Scientist: The binder covers a surface of strands and loops on a WG repeat protein from Capnocytophaga, where aromatic and aliphatic side chains lie among charged ones.

The target is MKEVQYISNVDNFLVVDDKLYFSNGKEVIDEKGHSILNCPLSLQFLNYKEPYFYIPDIYGNTYLIMEKETRFLKDIFIKKVISDSFLLVSKDKKTAILNIINNEFHYILNSRIFKFLEWKEKLFFKNKNTIQGIEIYTGQFLWEFPLSSLGKGKDYNTDEEFDYEVEQFVGIYNNILWVYIERGGFIGLDIQTGELKHHILGIPKGNLLGKVDSYVDSEEFYIFYRAKFILDEKKGIIIGLIADRFFEIDLNKEKITPMLYGMRDKMEKMNLKKYGVSGNTSLQGDLLYFYNDKELQFGILDINTKEIIYISEPIAVVERDDSFTRLRDLKVSENKVYILDSNHTLHIFEREE

The starting minibinder, our first baseline, is MSFDDPDEMRENVHAFFLMLVASKGDKEAWVKILRELKRLVGEDKFYSVAKLMSDLIKTDIKDEEEKKGMLEALKEVFGNVS

Predicted starting complex, target first:
């Protein structure tokens, strides 16, 4: 892989259908150089769902960019595009469906939601220490799963008990909703009934393969904090990569158990000698892209072979007098890798076939 | 308190901004407030949170000395986000 281009003065960017869109702090620019929005406020939340761009702001408003017009939605924070006509929104500290054809609201919840998964006509969301399911267009209650039914967690450092909370709705596979519970492992719930079908607490000792920097207790599913898990629906697997550790859960097995693959020796052999993965990852096909923010390196793991097939040389960055430049975001297209640094430079690398 | 969801993030950052405003010209208090914010924010969100705070300060603080002092405190705690 080689750096073929860089773009200065990039605050944020998005890659959609192999096309680059970026903000320079006052406008959003497409890959042909056309300005598609003039907005002097922060564009930290640039989002796209065909046919819309939408940019929520810090005051709870949203800029909605459509083919023929741009709308400013005052006091409406778009959470998700459900369809061409319906948006899931926050308004008046409640959750609603906005019909953008007639501008009518239908409130479905009396509070905002922050952790949720929309799937077909269902909405699953965190409500304090519960998971609830509703019909998304009506708000009709489907089921509730109390996390207290799993018992309490116990902090391994302090021995204090704590109530479990949803960390991530990972996805749905074969009518099972997979949820990561902070310090509580994974659960699988029946999407129709909310019945607990799976609870994965730890990694069996025989399922730790390869070398890591530190011991992992196989009876504690201590997830490496801030890891985000990915459901690969085609393969029926949940994966995660953080530091020097690759997690995999094969959802097709009769007995579903996690695997942990240590990557320390592979990373060191390829000149990534510190910590490992420290930022977001991106899966494209069988290739999992990752980066180390401080070492200024990115790499590729083949999820089938469990091999690290590439680690870059440190990316050339502009250093400032009073701070170190770090990598802060990675996105991929079919043939390119896009890496944004903390000095507002977007680095573009091309894959060689 | 979380910074994973953009709607939650903006509200939490705004709450800390209001704490800066309440501290009225006290740079040591501003640094302390921003260090508490940094402690609660994951490293993967440091830039986003610092940028949102910077934008709030630049937009809503009218007194130029306060604005400059707050931005200096932000830079001391989170580093350069401009």
């Amino acid at each position: 892989m080689k750096e073929v281009q860089y773009i200065s003065n990039v605050d944020n960017f998005l890659v959609v259908d192999d096309k680059l869109y970026f903000s320079n702090g006052k406008e959003v620019i497409d890959e042909k150089g056309h300005s598609i929005l003039n907005c002097p406020l922060s564009l930290q939340f640039l989002n796209y769902k065909e046919p819309y761009f939408y940019i929520p702001d810090i005051y709870g408003n949203t800029y909605l960019i459509m083919e023929k017009e741009t709308r400013f939605l005052k006091d409406i924070f778009i959470k998700k595009v459900i369809s061409d006509s319906f948006l899931l929104v926050s308004k008046d500290k409640k959750t609603a469906i906005l019909n953008i054809i007639n501008n009518e609201f239908h409130y479905i919840l009396n509070s905002r939601i922050f952790k949720f998964l929309e799937w077909k006509e269902k909405l699953f969301f965190k409500n304090k220490n519960t998971i609830q399911g509703i019909e998304i267009y009506t708000g009709q209650f489907l089921w509730e799963f109390p996390l207290s039914s799993l018992g309490k967690g116990k902090d391994y450092n302090t021995d204090e008990e704590f109530d479990y909370e949803v960390e991530q709705f990972v996805g749905i596979y074969n009518n099972i909703l997979w949820v990561y519970i902070e310090r509580g492992g994974f659960i699988g719930l029946d999407i129709q009934t909310g019945e607990l079908k799976h609870h994965i607490l730890g990694i069996p000792k025989g399922n730790l393969l390869g070398k890591v920097d530190s011991y992992v207790d196989s009876e504690e599913f201590y997830i490496f904090y801030r890891a985000k898990f990915i459901l690969d629906e085609k393969k029926g697997i949940i994966i995660g990569l953080i530091a020097d550790r690759f997690f995999e859960i094969d959802l097709n097995k009769e007995k579903i158990t996690p695997m942990l693959y240590g990557m320390r020796d592979k990373m060191e052999k390829m000149n990534l000698k510190k910590y490992g993965v420290s930022g977001n990852t991106s899966l494209q096909g069988d290739l999992l892209y990752f980066y180390n923010d401080k070492e200024l390196q990115f790499g590729i793991l083949d999820i089938n072979t469990k091999e690290i097939i590439y680690i870059s040389e440190p990316i050339a960055v502009v250093e400032r007098d009073d701070s170190f430049t770090r990598l802060r975001d990675l996105k991929v297209s079919e043939n390119k890798v896009y890496i944004l640094d903390s000095n507002h430079t977007l680095h573009i690398f091309e894959r060689e076939e | 308190m979380s910074f994973d969801d953009p709607d939650e993030m903006r509200e939490n950052v705004h709450a800390f901004f209001l704490m800066l405003v309440a501290s009225k010209g006290d740079k040591e208090a501003w640094v302390k407030i921003l260090r508490e914010l940094k402690r609660l924010v994951g490293e993967d969100k440091f830039y986003s949170v610092a940028k949102l705070m910077s934008d709030l300060i630049k937009t809503d603080i009218k007194d130029e000395e306060e604005k400059k002092g707050m931005l200096e405190a932000l830079k001391e705690v989170f580093g350069n986000v401009s």

How does it sit?

Colleague: Mainly on its first and third helices. All structures and binding outcomes here are computed, not measured.

Scientist: Take binder replacements E8W and N80L. E8, in helix 1, rests on target F114, while loop residue N80 grazes target R320, D322, S323 and S342. What happens?

Colleague: The pair is predicted to diminish binding sharply. No reliable pose emerges, so contacts cannot explain it. Tryptophan may be too bulky, but either replacement could be responsible.

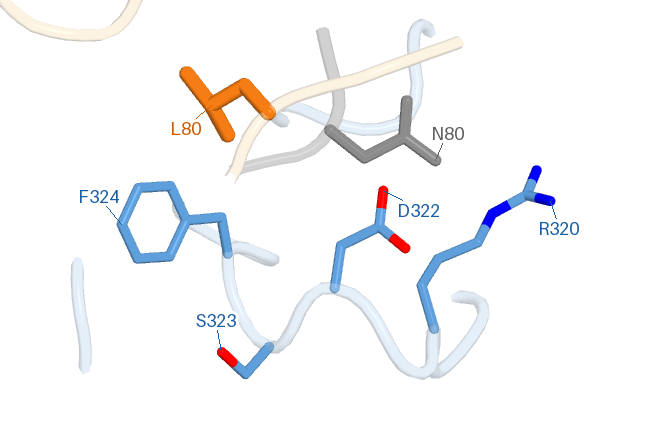
Binder N80L near target R320, D322, S323 and F324, with the old side chain gray, the new one orange and target residues blue. Only one of the repeated predictions is pictured each time, with dashes for its possible hydrogen bonds; a bond that most other predictions lack is treated as absent in the text.

Scientist: What about E11A and T59A? Binder E11 forms a salt bridge with target R112, and T59, in helix 3, brushes target L41 and Y59.

Colleague: Predicted binding is essentially unchanged. The alanines make only glancing contacts, so that salt bridge seems dispensable here.

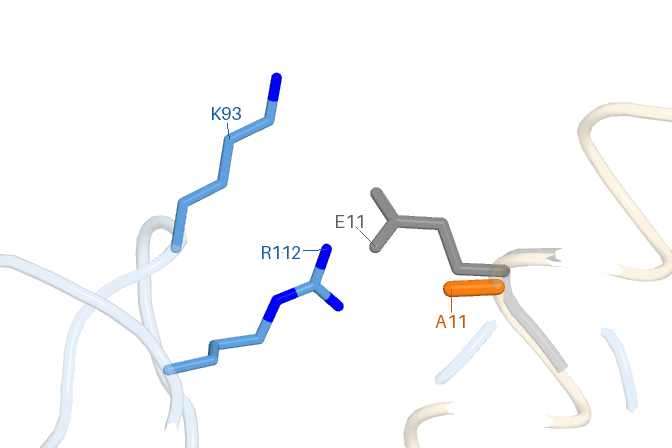
Binder E11A beside target K93 and R112.

Scientist: And D44L with L52F? Binder loop residue D44 skims target R226, and L52, in helix 3, lies against target Q44, F45 and I58.

Colleague: They come out about level in the prediction. L44 remains peripheral, and F52 keeps only I58. The larger ring apparently fits without adding useful packing.

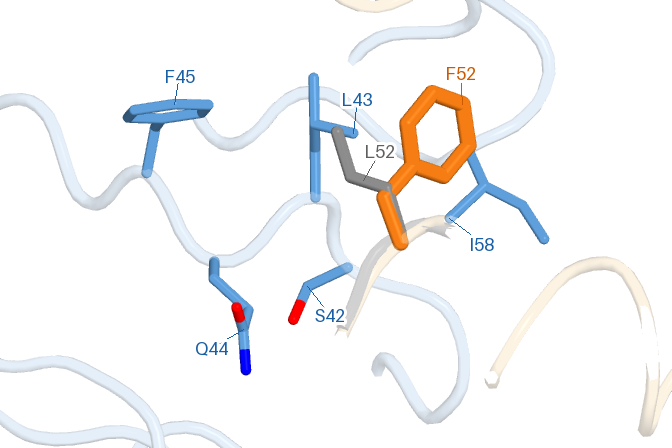
Binder L52F among target S42, L43, Q44, F45 and I58.

Scientist: Suppose we combine E11P and F46M. Binder E11 pairs with target R112, and F46, in helix 3, has no lasting target contact.

Colleague: This variant is far less likely to bind, by the model, and cannot be placed confidently. Since alanine is tolerated at 11, I suspect proline disrupts helix 1, though F46M could also disturb the fold.

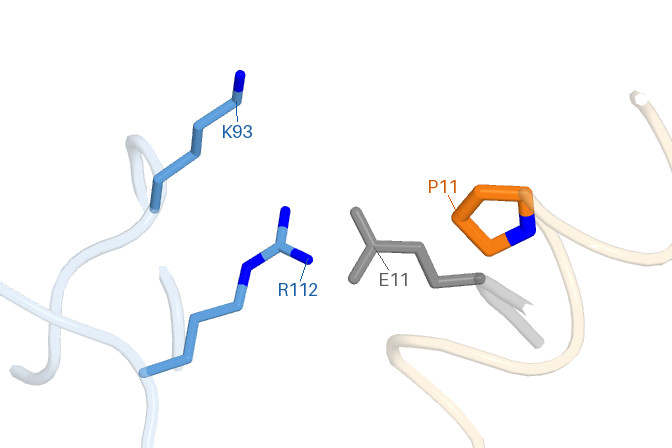
Binder E11P near target K93 and R112.

Scientist: How about D7E and S48N? Binder D7, in helix 1, packs against target F77 and F114, bridges to K79 and R112, and hydrogen-bonds to S90. Binder S48, in helix 3, just reaches target Q44.

Colleague: Together they are predicted to boost binding, and become the baseline. E7 keeps all those partners, N48 makes no steady contact, and binder R10 and D55 gain packing on target Y59 and I58, respectively. Glutamate's extra reach may let the helices settle better, but neither replacement is tested alone.

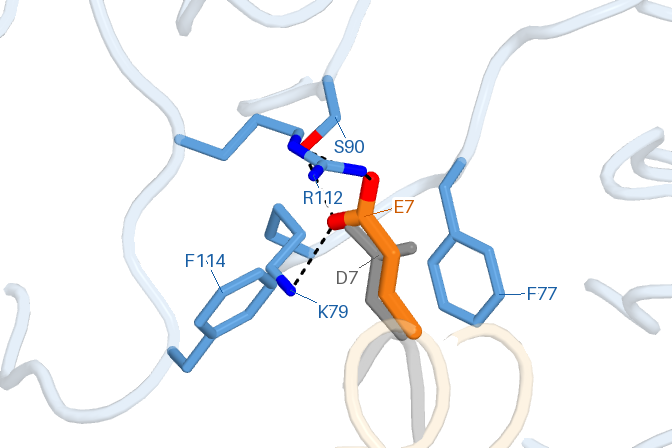
Binder D7E among target F77, K79, S90, R112 and F114.

Scientist: From there, what do D4S and P6N do? Binder loop residue D4 pairs with target K115 but lies near the like-charged E167. Binder P6, in helix 1, sits on target F77.

Colleague: Predicted binding is greatly reduced. S4 loses the salt bridge, and N6 shifts to target F45. Losing the charge may matter, as may losing a rigid proline suited to starting a helix.

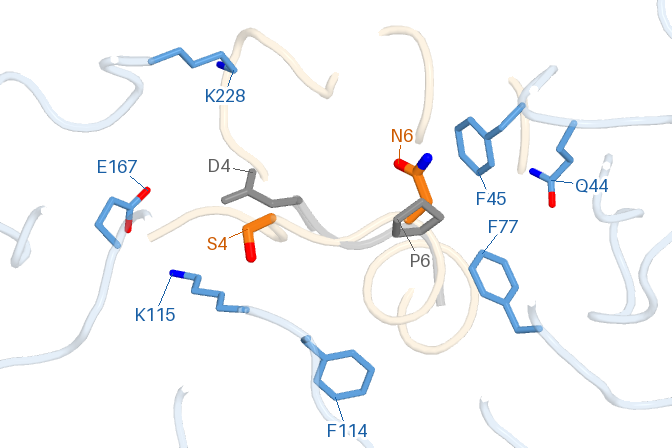
Binder P6N and D4S with target F45, F77, F114, K115, E167 and K228.

Scientist: Consider E11D and Y47F. Binder E11 bridges to target R112. Binder Y47, in helix 3, packs against target R328 and H344 and hydrogen-bonds to R328.

Colleague: The variant comes out ahead in the prediction, so both replacements join the baseline. Binder D11 keeps the bridge. F47 gives up the hydrogen bond, retains the packing and also touches the target's own D11. Elsewhere, binder M9 and N48 gain contact with target F45. A shorter acid or a ring without its hydroxyl may seat more closely; the credit is unresolved.

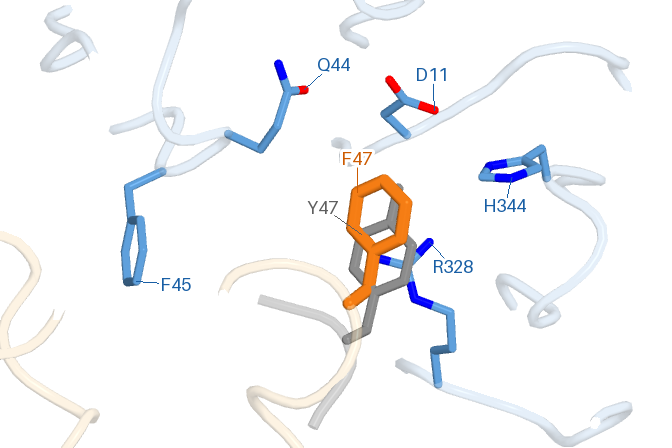
Binder Y47F beside target D11, Q44, F45, R328 and H344.

Scientist: What of E43D and S82G, both in binder loops? E43 sits near the like-charged target D293, and S82 hardly contacts target H344.

Colleague: Predicted binding holds steady, and the baseline stays. D43 finds a salt bridge with target R326, while G82 remains marginal. An exposed ion pair may gain little over contact with water.

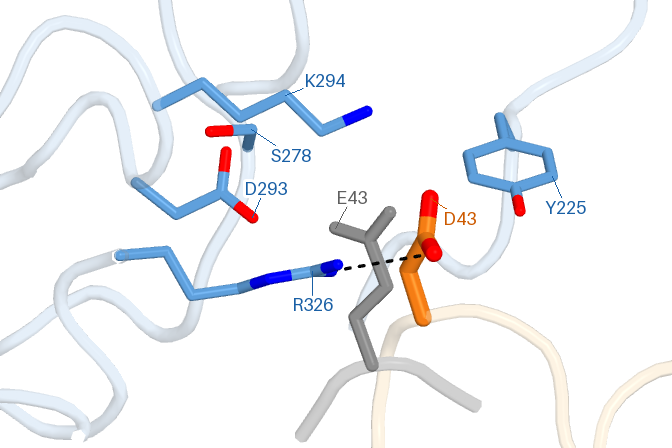
Binder E43D near target Y225, S278, D293, K294 and R326.

Scientist: And E8I with T59L? Binder E8 leans on target F114, and T59 now rests on target L41.

Colleague: The variant falls far behind in the prediction. Both new side chains keep those partners, but binder R10, N48 and D55 lose packing on target Y59, F45 and I58, respectively. The hydrophobic replacements may nudge the helices out of place, though the contacts leave the size of the drop unexplained.

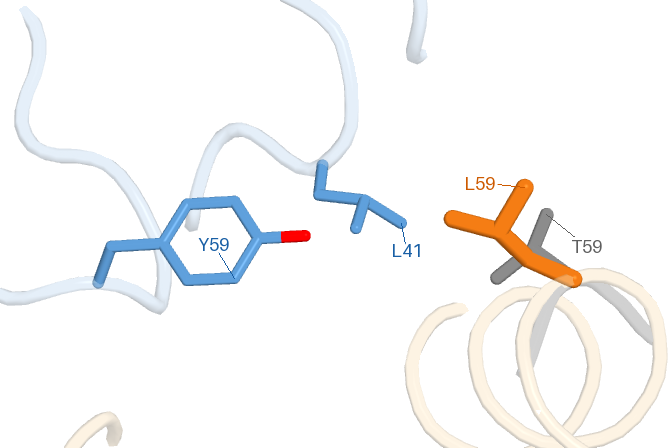
Binder T59L near target L41 and Y59, with the old binder laid onto the new pose.

Scientist: How do R10I and V81P fare? Binder R10, in helix 1, hydrogen-bonds to the backbone of target I58 and Y59 and packs against Y59, G60 and F77. Binder loop residue V81 makes a backbone hydrogen bond to target H344.

Colleague: By the model, it is about as likely to bind. P81 keeps its bond, and I10 lies on target P56 and G60. Binder H14 takes over the I58 bond and Y59 packing, which may compensate.

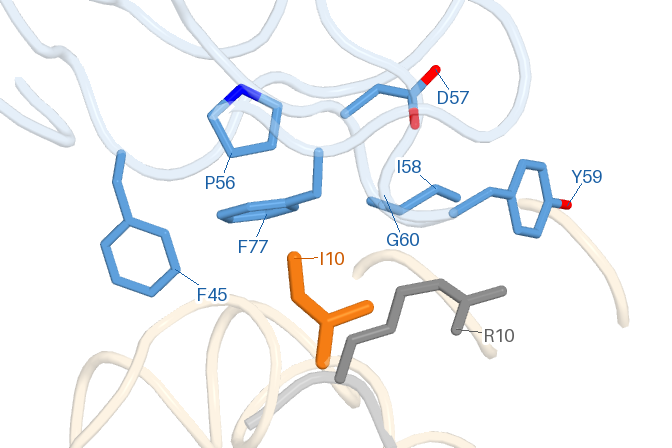
Binder R10I with target F45, P56, I58, Y59, G60 and F77.

Scientist: What about E7R and L52V? Binder E7 bridges to target K79 and R112, bonds to S90 and packs against F77 and F114. Binder L52 now touches target L43 and I58.

Colleague: Predicted binding is severely reduced, with no dependable pose. Arginine would put positive charge beside two basic residues, a plausible cause, although the smaller valine could also loosen the packing.

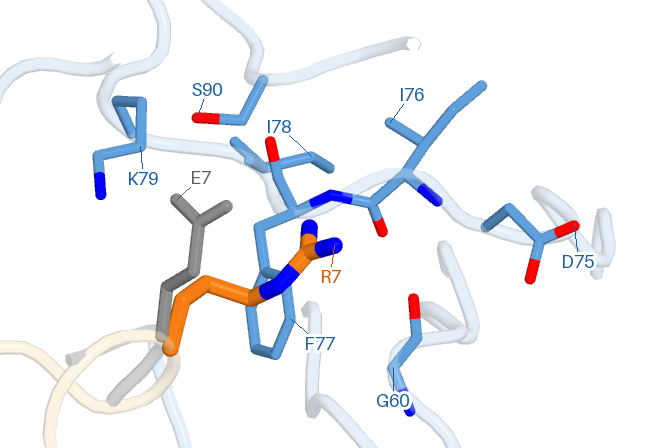
Binder E7R near target F77, K79 and S90, with the variant laid onto the earlier design's pose.

Scientist: Suppose R10I comes with N48S. Binder R10 holds the target loop around Y59, while N48 now hydrogen-bonds to the backbone of target L43 and Q44 and packs against F45.

Colleague: The prediction puts this roughly even with the baseline. S48 has no steady partner, I10 meets target F45, P56 and G60, and binder L56 gains target I58 and Y59. That nonpolar packing may offset the lost hydrogen bonds.

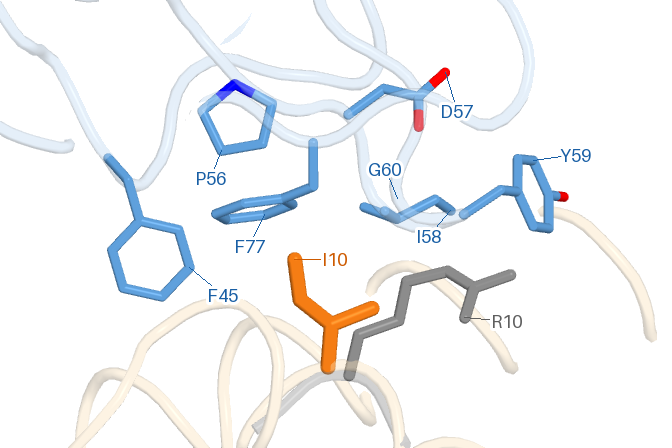
Binder R10I beside target F45, P56, I58, Y59, G60 and F77.

Scientist: And R10M with S23A? Binder R10 has those same loop contacts, and S23, also in helix 1, has no persistent target partner.

Colleague: Predicted binding is about the same. A23 stays clear, M10 contacts target F45, P56, I58 and F77, and binder H14 again steps in at I58 and Y59. Position 10 seems to manage with packing in place of charge.

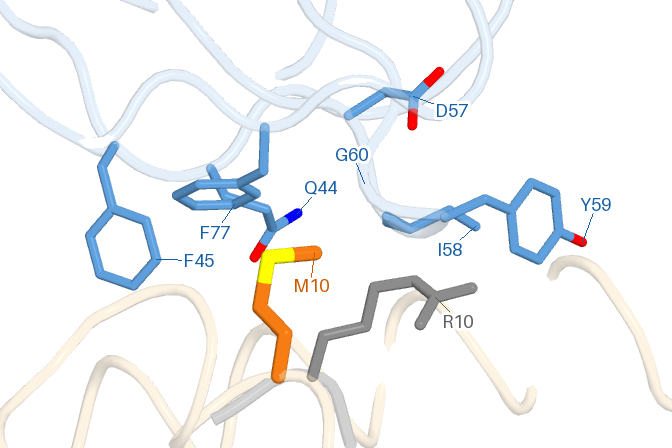
Binder R10M among target F45, I58, Y59, G60 and F77.

Scientist: What follows from D11Q and G79V? Binder D11 bridges to target R112, and loop residue G79 lightly touches target F324.

Colleague: They are predicted to diminish binding. Q11 forms only a hydrogen bond with R112, and V79 packs against target S323. Binder R10 and V81 lose their bonds to target I58 and H344. Given the earlier tolerance of alanine at 11, lost charge may not be the whole explanation; valine may reshape the binder's tail.

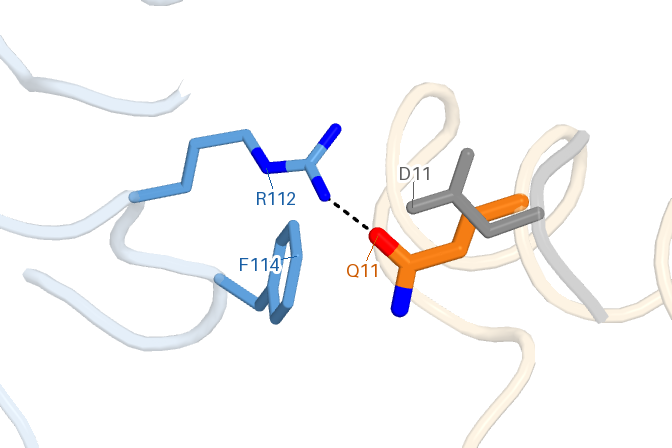
Binder D11Q beside target R112 and F114.

Scientist: How about E7M with R10F? Binder E7 pairs with target K79 and R112 and bonds to S90, while R10 spans target I58, Y59, G60 and F77.

Colleague: The variant is much less likely to bind, by the model, and its placement is uncertain. Methionine cannot form E7's salt bridges. Other nonpolar residues are tolerated at 10, which points toward E7M, though phenylalanine might be too large.

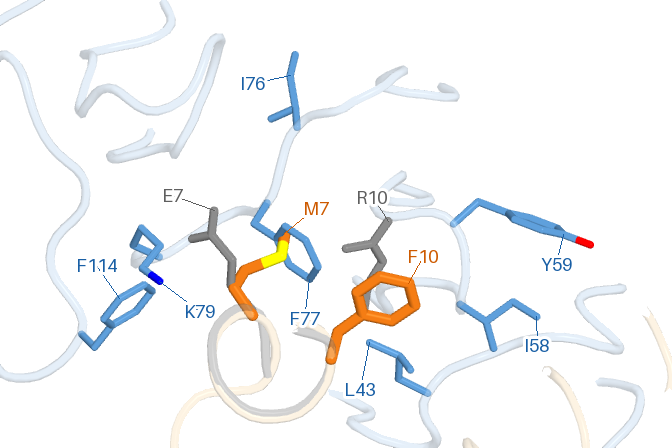
Binder E7M and R10F near target I58, Y59, F77, K79 and F114, with the variant laid onto the earlier design's pose.

Scientist: Which design is best overall?

Colleague: The baseline carrying D7E, E11D, Y47F and S48N. It comes out far ahead of the start in the prediction, with a confidently modelled interface.

Its sequence is MSFDDPEEMRDNVHAFFLMLVASKGDKEAWVKILRELKRLVGEDKFFNVAKLMSDLIKTDIKDEEEKKGMLEALKEVFGNVS

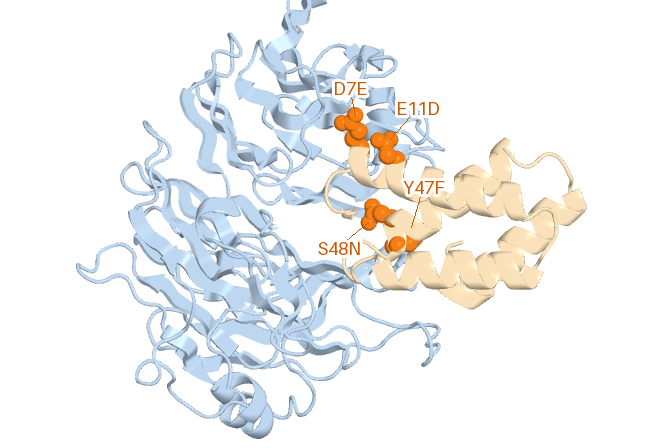
The final complex, with the target pale blue, the binder pale orange and side chains that differ from the start as orange spheres.

Scientist: So what does this target want from a binder?

Colleague: The predictions favor acidic side chains facing its basic residues: binder E7 between target K79 and R112, supported by binder D4, D5 and D11. They also favor packing, with binder P6 and M9 on target F45, E8 on F114, L52 on L43 and I58, and an aromatic ring at 47 against R328 and H344. Binder R10 and N48 bond to the target's backbone, but both can give way, with isoleucine or methionine fitting at 10.

Because replacements come in pairs, the cautions are inferences. The predictions argue against removing or reversing the charge at binder position 7, putting proline at 11, placing large hydrophobic residues at 8, or giving up D4 and P6 together.